# Antibody variants against ribosomal protein uL24

The target was large ribosomal subunit protein uL24 from *Pseudothermotoga lettingae*.

Target sequence: MRVKKDDLVEVISGKDKGKRGKVLKVLPRENKVVIQGVNIVKRHQRPIPQLREGGIIEREAPIYASKVMLVCPNCDKPTRVGMRFLDDGAKVRFCKKCGEIVDKA

Starting antibody Fv, numbered sequentially along each chain: VH: QVQLVQSGAEVKKPGASVKVSCKGSGYNFKSTFMHWVRQAPGQRLEWIGEIVPVYRYTKYNQKFKGRVTLTVDISASTAYMELSSLRSEDTAVYYCARGILSKDGFMLLDIWGQGTLVTVSS VL: DVVMTQSPLSLPVTPGEPASISCRSSQSLVDSDGNSYLNWYLQKPGQSPQLLIYGGSNRFSGVPDRFSGSGSGTDFTLKISRVEAEDVGVYYCMQILQSPYTFGQGTKVEIK

Predicted structure:
Amino acid sequence: MRVKKDDLVEVISGKDKGKRGKVLKVLPRENKVVIQGVNIVKRHQRPIPQLREGGIIEREAPIYASKVMLVCPNCDKPTRVGMRFLDDGAKVRFCKKCGEIVDKA
Amino acid sequence: QVQLVQSGAEVKKPGASVKVSCKGSGYNFKSTFMHWVRQAPGQRLEWIGEIVPVYRYTKYNQKFKGRVTLTVDISASTAYMELSSLRSEDTAVYYCARGILSKDGFMLLDIWGQGTLVTVSS
Amino acid sequence: DVVMTQSPLSLPVTPGEPASISCRSSQSLVDSDGNSYLNWYLQKPGQSPQLLIYGGSNRFSGVPDRFSGSGSGTDFTLKISRVEAEDVGVYYCMQILQSPYTFGQGTKVEIK
């Protein structure tokens, strides 16, 4: 997965196309991500001690990672992400459009 | 406009140290590589090392190991190269150069500073 | 260290004519991805180096199409299809496969 938690992403296909949101969760085995404000679904919440009657809540559902692109924090464009090893073994993620590093310190 | 502006020429005696500065503007300074390259009179270009500010990563040409230190001040968008125990053969123009990566991962030194002449003479 | 060897070291040219510069490395510049890690730079008189070609054959943004790069492995060529007066200066090949990055001796292109 080239996309990480807390990345800003843009939806590039489907009903939410054009929306941007922060990655809340990455599901590597399913090749899916959960994005703030994207793919909102309704769920029945069963009664629990903290919520006596339950109810209907809205939450972000997973979408396929192929439906999103990272938004480069440097050029503000949706981009594919490249990888490079540093000599100490660390991996650097970089924007394939502007060539700048997209990881944060 | 992406720009690298280096500190002015320096004259040093053998055994001294020099610290050359390189101020970047027009881009996100911490998110690129900064390389240092020198050119002695009539000689080929010679790579000194690289620094990646966001990772605090440095790599040095072993020819200079123990004498060169690369640092950055991210808040000032400035890179520094310090070379110690200067010798007459260290007389050269010293360049900083920004490094970005192509989509295929090639290191591109795409923007260079104007160069800083360091003269080492007794 | 990877040794880079250029020929010729001096190349007087007539404007409008082609020029060709050879660069040879002491070891292969091909990585596991199949790409050749060789860049070309031009240093015009009194200026800093500027990038022309990267990865053996890719023209950098803004570089005229009269410049082309070719070759793979250990043997690389930079060609200028029709030399213009602004093309004078010293051309360097640079390997970017492994540290330390190393340059050729340079090829001085000048108008005769």
């Amino acid at each position: 997965m080239r996309v990480k938690k807390d990345d800003l992403v843009e939806v590039i296909s489907g009903k939410d196309k054009g929306k941007r949101g922060k990655v809340l969760k990455v599901l590597p085995r399913e090749n899916k991500v959960v994005i703030q404000g994207v793919n909102i679904v309704k769920r029945h919440q069963r009664p629990i001690p903290q919520l006596r009657e339950g109810g209907i809540i809205e939450r972000e559902a997973p979408i396929y990672a192929s439906k999103v692109m990272l938004v480069c924090p440097n050029c503000d464009k949706p981009t594919r992400v490249g990888m490079r090893f540093l000599d100490d073994g660390a991996k650097v993620r970089f924007c394939k459009k502007c060539g700048e590093i997209v990881d944060k310190a | 406009q992406v720009q690298l502006v280096q500190s002015g020429a320096e004259v040093k005696k053998p055994g001294a140290s020099v610290k050359v500065s390189c101020k970047g503007s027009g881009y996100n300074f911490k998110s690129t590589f900064m390389h240092w390259v020198r050119q002695a009179p009539g000689q080929r270009l010679e790579w000194i090392g690289e620094i990646v500010p966001v990772y605090r990563y440095t790599k040095y040409n072993q020819k200079f190991k123990g004498r060169v230190t690369l640092t950055v001040d991210i808040s000032a968008s400035t890179a520094y190269m310090e070379l110690s125990s200067l010798r007459s053969e260290d007389t050269a123009v010293y360049y900083c150069a920004r490094g970005i990566l192509s989509k295929d991962g090639f290191m591109l030194l795409d923007i260079w500073g104007q160069g800083t002449l360091v003269t080492v003479s007794s | 260290d990877v040794v880079m060897t250029q020929s010729p070291l001096s190349l007087p040219v007539t404007p409008g004519e082609p020029a060709s510069i050879s660069c040879r490395s002491s070891q292969s510049l091909v990585d596991s991805d199949g790409n050749s890690y060789l860049n070309w730079y031009l240093q015009k008189p009194g200026q800093s180096p500027q990038l022309l070609i990267y990865g053996g054959s890719n023209r950098f943004s803004g570089v005229p199409d009269r410049f082309s790069g070719s070759g793979s492995g250990t043997d690389f060529t930079l060609k200028i299809s029709r030399v213009e007066a602004e093309d004078v200066g010293v051309y360097y090949c640079m390997q970017i496969l492994q540290s330390p990055y190393t340059f050729g001796q340079g090829t001085k292109v000048e108008i005769k």

All structures, and the effect of each change on binding, were computed rather than measured.

## Heavy V54L

Heavy V54, in CDR-H2, rested against target I101, K104 and A105. With leucine there, the variant ranked higher and became the baseline. L54 contacted target D103 and A105, and heavy F33 gained contact with target R84. The longer hydrophobic side chain probably fitted the target's C-terminal end better.

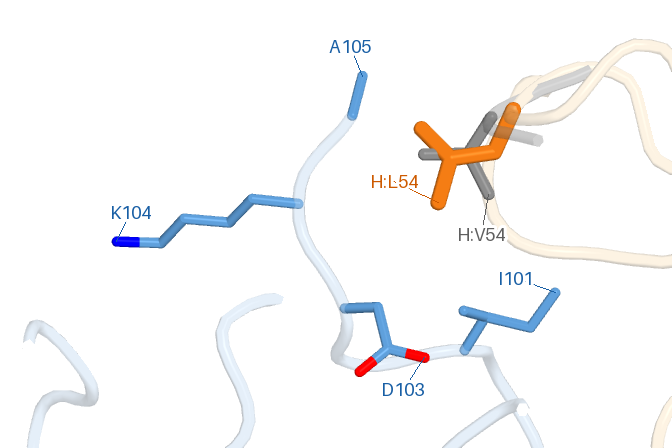
Heavy V54L near target I101, D103, K104 and A105, with the old side chain gray, the new one orange and target residues blue. The close-ups each come from a single predicted structure, whose polar contacts are dashed; the description keeps to bonds found in a majority of the models.

## Heavy S102Y + M107Q

In CDR-H3, heavy S102 grazed target F94, and heavy M107 grazed target R84. The variant ranked lower. Both replacements remained peripheral, but heavy L101 lost target R84 and heavy K103 lost target K96, suggesting that the loop had shifted unfavorably.

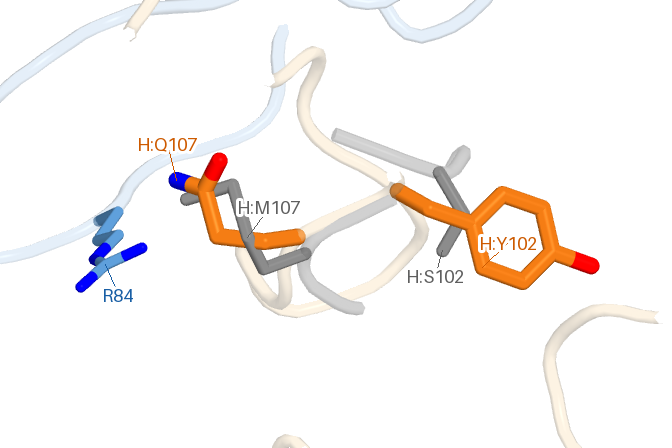
Heavy S102Y + M107Q beside target R84.

## Heavy S31M + K103G

Heavy S31, in CDR-H1, shared a backbone hydrogen bond with target I101, while heavy K103 lay against target K96. By the model, this variant was less likely to bind. M31 kept the bond and reached target V102, but G103 made only faint contact, and heavy N28 lost its hydrogen bond to target N74. Either methionine's bulk or glycine's flexibility could have been responsible.

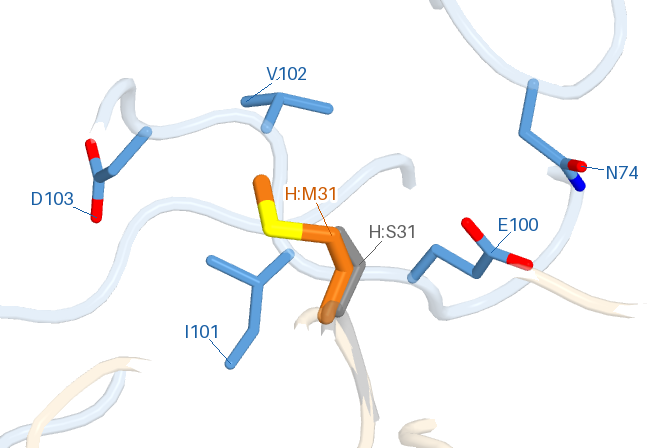
Heavy S31M with target N74, E100, I101 and V102.

## Heavy K30T + D110N

Neither heavy K30 in CDR-H1 nor heavy D110 in CDR-H3 touched the target consistently. Replacing both with neutral residues ranked better, and the pair was carried forward. T30 only brushed target I101, and N110 made no lasting contact. Hydrogen bonds appeared from heavy S31 to target E100 and from heavy Y57 to target D87, so the benefit was probably indirect and could not be assigned to either change.

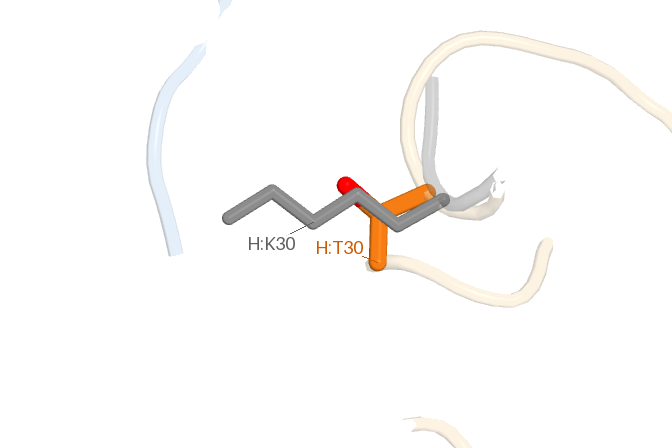
Heavy K30T, with no target residue near enough to draw.

## Heavy S31R + I100L

Heavy S31 now hydrogen-bonded to target E100 as well as I101, and heavy I100, in CDR-H3, covered target G99. The variant ranked worse than the baseline. R31 added hydrogen bonds to the target backbone at I101 and D103, and L100 still met G99, but heavy L54 lost target D103. The arginine may have disturbed its neighbors, or leucine's different branching may have fitted less well.

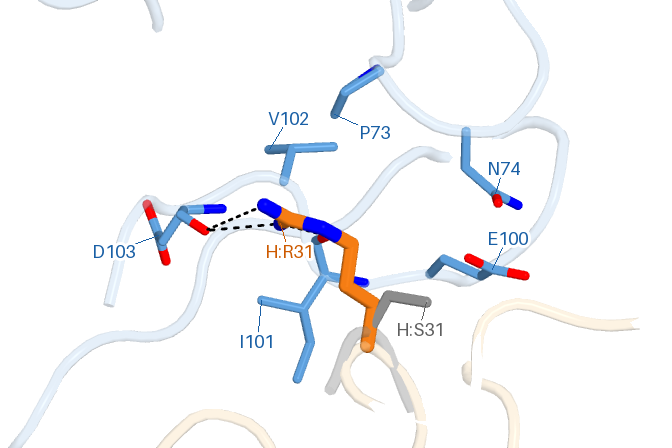
Heavy S31R among target E100, I101, V102 and D103.

## Heavy Y55D + L101F

Heavy Y55, in CDR-H2, contacted target V92 and hydrogen-bonded to D103. Heavy L101, in CDR-H3, sat against target R84 and F94, its backbone bonded to G99. This variant ranked far lower. F101 preserved the leucine's contacts, whereas D55 had no stable partner. Losing an aromatic ring and placing a negative charge near target D103 was a plausible cause, although the changes were not separated.

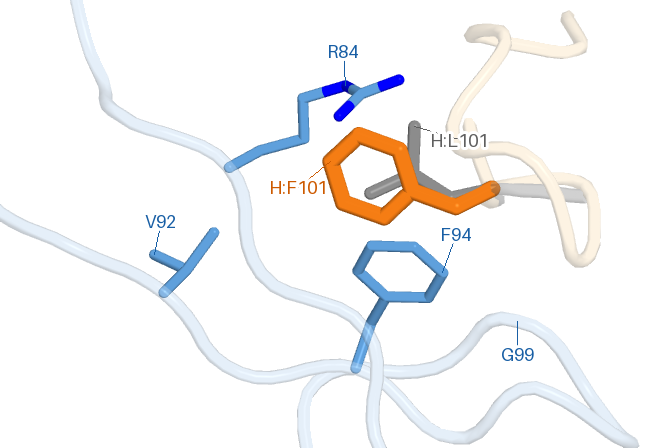
Heavy L101F with target R84, V92, F94 and G99.

## Heavy L54S + Y57W

Heavy L54 spanned target D103 to A105. Heavy Y57, also in CDR-H2, lay along target L86, D87 and D88, hydrogen-bonding to D87. The model rated the variant less likely to bind. S54 scarcely reached A105, and W57 retained only L86. Serine was probably too small to replace leucine's nonpolar surface, and tryptophan may have suited the acidic loop poorly.

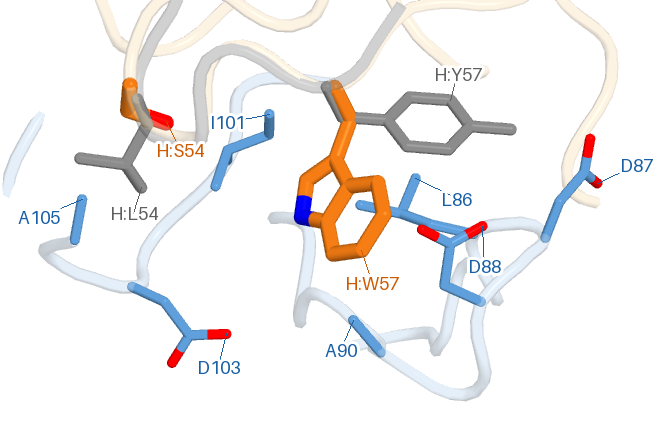
Heavy L54S + Y57W with target L86, D87, D88, D103 and A105.

## Heavy L101D + G105M

Heavy L101 engaged target R84, F94 and G99, while nearby heavy G105 lightly touched R84 and F94. The pair ranked far worse. The complex could not be modelled reliably, so no new contacts could be described. Burying a carboxylate against F94 may have been costly, and methionine may have crowded a loop that relied on glycine.

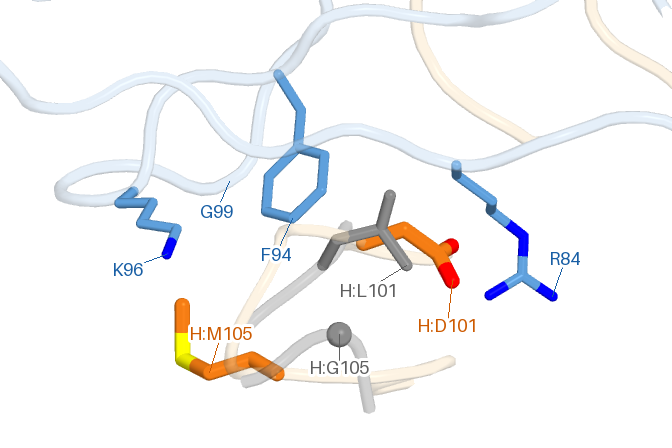
Heavy L101D + G105M laid onto the baseline pose, with target R84, F94, K96 and G99.

## Heavy L54A + Y55N

Together, heavy L54 and Y55 covered target V92 and the stretch from D103 to A105. Shortening both gave a variant that ranked lower. A54 only skimmed A105, and N55 only skimmed L86 and V92. Heavy T30 gained contact with target A105, and heavy M107 with target R84, but these apparently did not offset the lost hydrophobic surface.

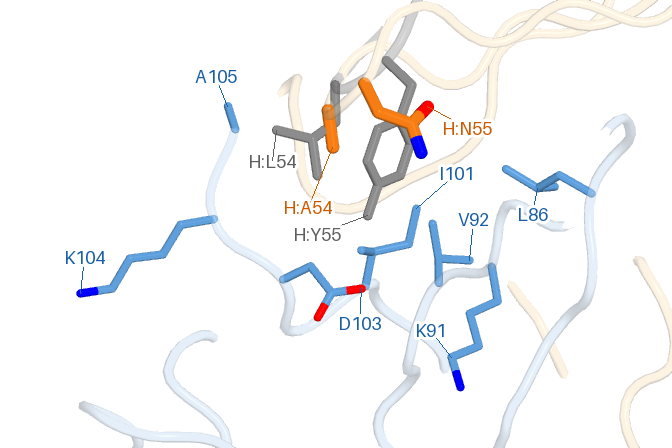
Heavy L54A + Y55N with target L86, V92, D103 and A105.

## Heavy Y57T + light Y101W

Heavy Y57 lay along target L86 to D88, and light Y101, in CDR-L3, hydrogen-bonded to target R84. The variant ranked higher, and both changes entered the baseline. T57 kept L86 and D88, hydrogen-bonding to D88 instead of D87, while light W101 only grazed R84. Heavy V52 now met target L86 and the heavy G105 backbone bonded to target R84, although heavy Y55 lost its bond to target D103. The compact threonine may have let the loops settle closer, but neither change was tested alone.

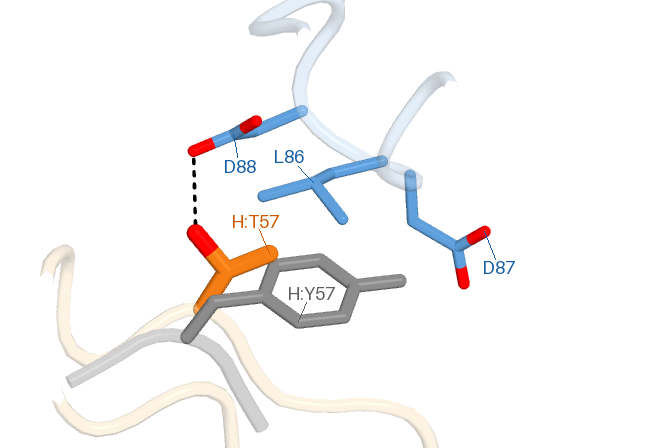
Heavy Y57T beside target L86, D87 and D88.

## Heavy T32S + I100A

Heavy T32, in CDR-H1, leaned on target E100, and heavy I100 on target G99. With both trimmed, the design was less likely to bind, by the model. A100 still met G99, but S32 lost E100. A new salt bridge from heavy R98 to target E100 seemed insufficient to compensate for looser packing.

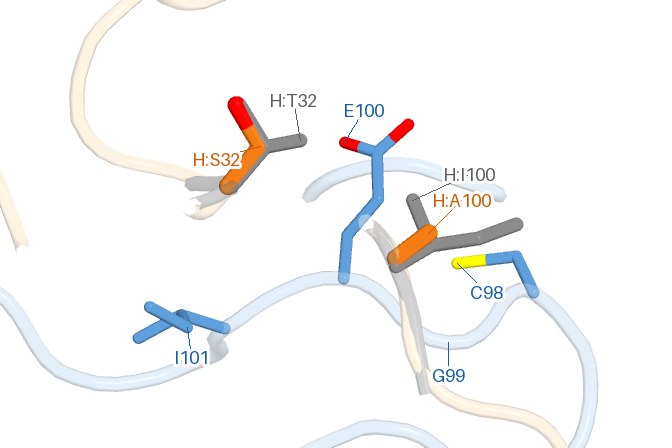
Heavy T32S + I100A with target C98, G99, E100 and I101.

## Heavy K59Y

Heavy K59, in CDR-H2, formed a salt bridge with target D87. The tyrosine variant ranked about the same and was not kept. Y59 stayed against D87 and hydrogen-bonded to its backbone, while target R84 exchanged its bond with heavy G105 for a salt bridge with heavy E50. These gains and losses may have cancelled.

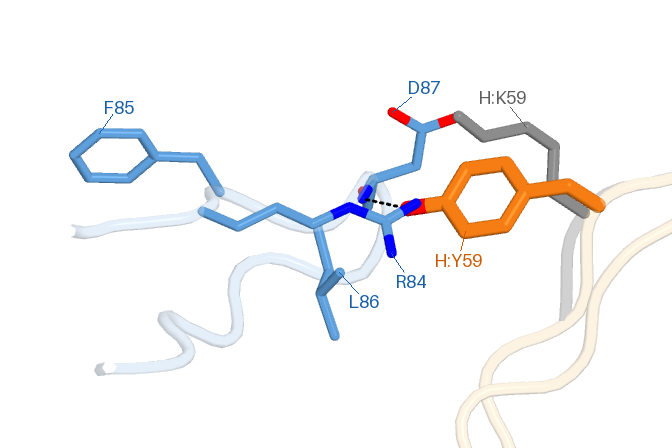
Heavy K59Y near target R84, F85, L86 and D87.

## Heavy S31H + K59H

Heavy S31 bonded to target E100 and I101, and heavy K59 paired with target D87. Histidine at both positions ranked worse. H31 reached the target D103 backbone but lost E100, and H59 touched D87 without a salt bridge. Since tyrosine had replaced that bridge without penalty, the cost may have come from position 31, or from H59 offering no substitute hydrogen bond.

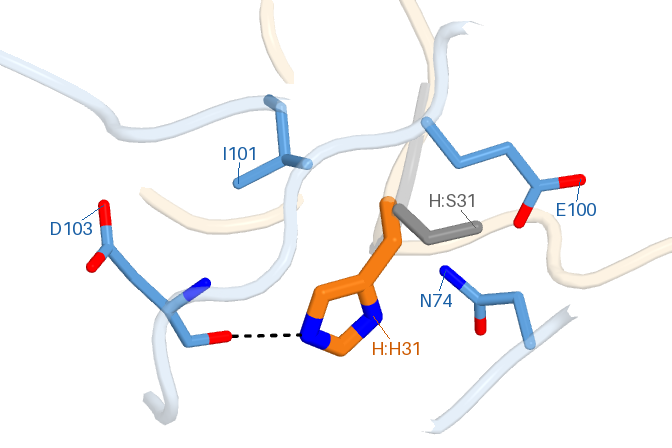
Heavy S31H with target N74, E100, I101 and D103.

## Heavy N28Y + I100V

Heavy N28, in CDR-H1, made marginal contact with target N74, and heavy I100 covered target G99. The variant ranked below the baseline. Y28 made fuller contact with N74 and V100 retained G99, so the contacts did not explain the decline.

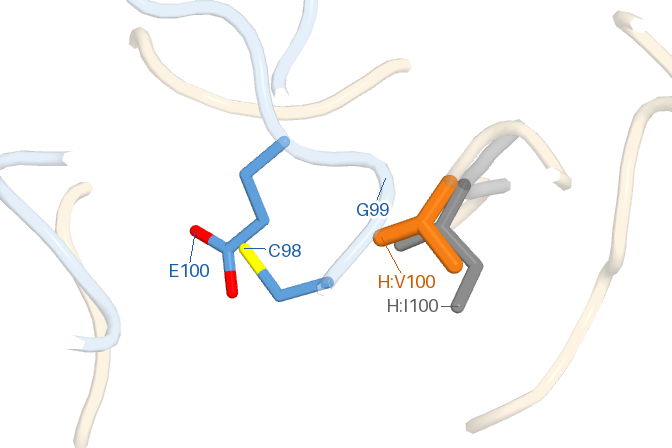
Heavy I100V beside target C98, G99 and E100.

## Heavy R98F + L101F

Heavy R98, in CDR-H3, lay at the edge of target E100, while heavy L101 engaged target R84, F94 and G99. The two phenylalanines together ranked lower. Each kept its predecessor's contacts, but heavy F33 moved from target R84 to L86, and heavy K59 sat less closely against target D87. Extra bulk or the loss of positive charge near E100 could have contributed.

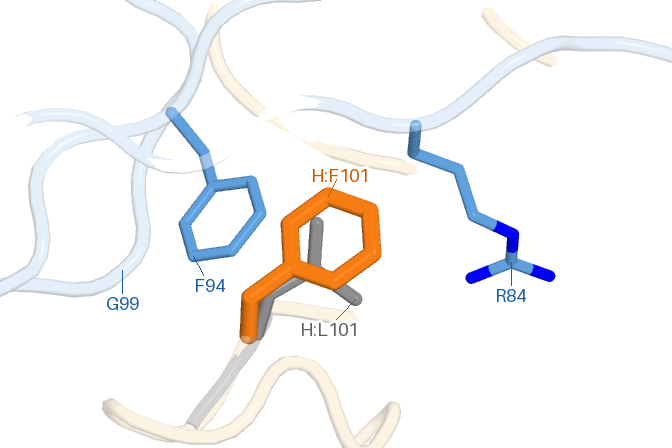
Heavy L101F against target R84, F94 and G99.

## Heavy K103E

Heavy K103 lay alongside target K96. Reversing its charge left the ranking essentially unchanged, and the baseline kept lysine. E103 maintained the K96 contact and added a salt bridge with target R80. Competition from water may have limited that bridge's value.

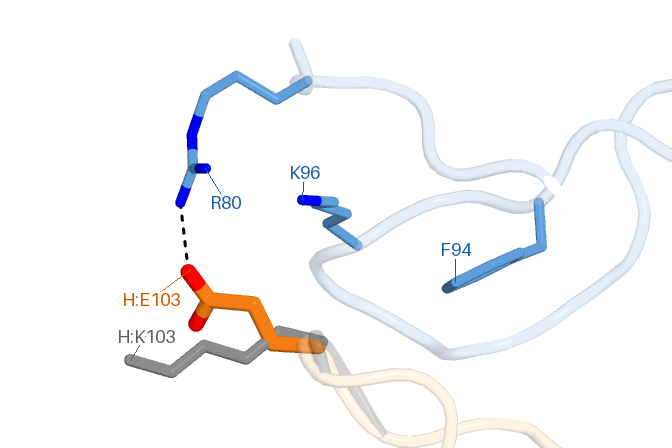
Heavy K103E with target R80, F94 and K96.

## Heavy N28S

Heavy N28 only brushed target N74. The serine variant ranked roughly level with the baseline and was not adopted. S28 was just as loosely engaged, consistent with a peripheral position that accepted either small polar residue.

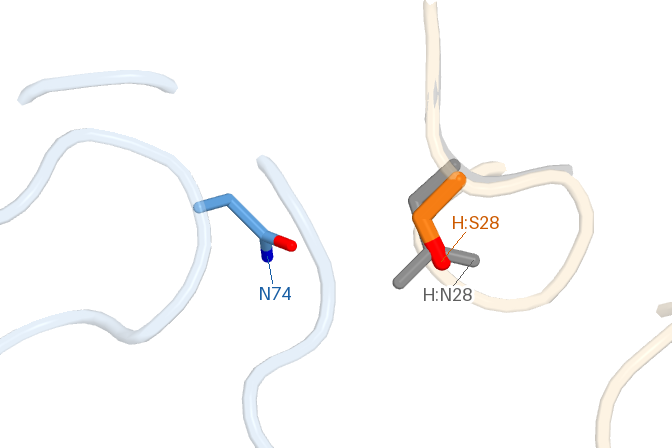
Heavy N28S near target N74.

## Heavy K30T + V54L + Y57T + D110N + light Y101W

The best design combined these changes. It ranked far higher than the start, and its interface was predicted with confidence.

Final sequence: VH: QVQLVQSGAEVKKPGASVKVSCKGSGYNFTSTFMHWVRQAPGQRLEWIGEIVPLYRTTKYNQKFKGRVTLTVDISASTAYMELSSLRSEDTAVYYCARGILSKDGFMLLNIWGQGTLVTVSS VL: DVVMTQSPLSLPVTPGEPASISCRSSQSLVDSDGNSYLNWYLQKPGQSPQLLIYGGSNRFSGVPDRFSGSGSGTDFTLKISRVEAEDVGVYYCMQILQSPWTFGQGTKVEIK

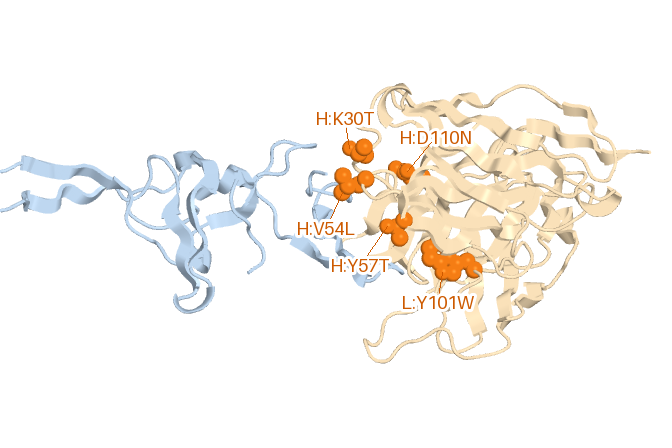
The final complex, with the target pale blue, the binder pale orange and side chains that differ from the start as orange spheres.

The predictions favored an interface carried by the heavy chain, with sizeable hydrophobic or aromatic side chains at its center. Heavy L101 met target R84 and F94, heavy F33 met R84 and I101, heavy I100 covered G99, heavy Y55 covered V92, and heavy L54 lay against D103 to A105. Backbone hydrogen bonds from heavy S31, L101 and G105 reached target I101, G99 and R84, respectively.

At the target's acidic loops, the predictions favored compact hydroxyl side chains: heavy S31 and T32 at target E100, and heavy T57 at target D88. Heavy position 59 accepted lysine or tyrosine opposite target D87, and heavy positions 28 and 103 tolerated serine and glutamate, respectively.

The model disfavored variants that enlarged heavy S31, replaced heavy I100 or shrank heavy L54 and Y55, and above all those with aspartate at heavy position 55 or 101. Because these changes came in pairs, their individual costs remained inferences.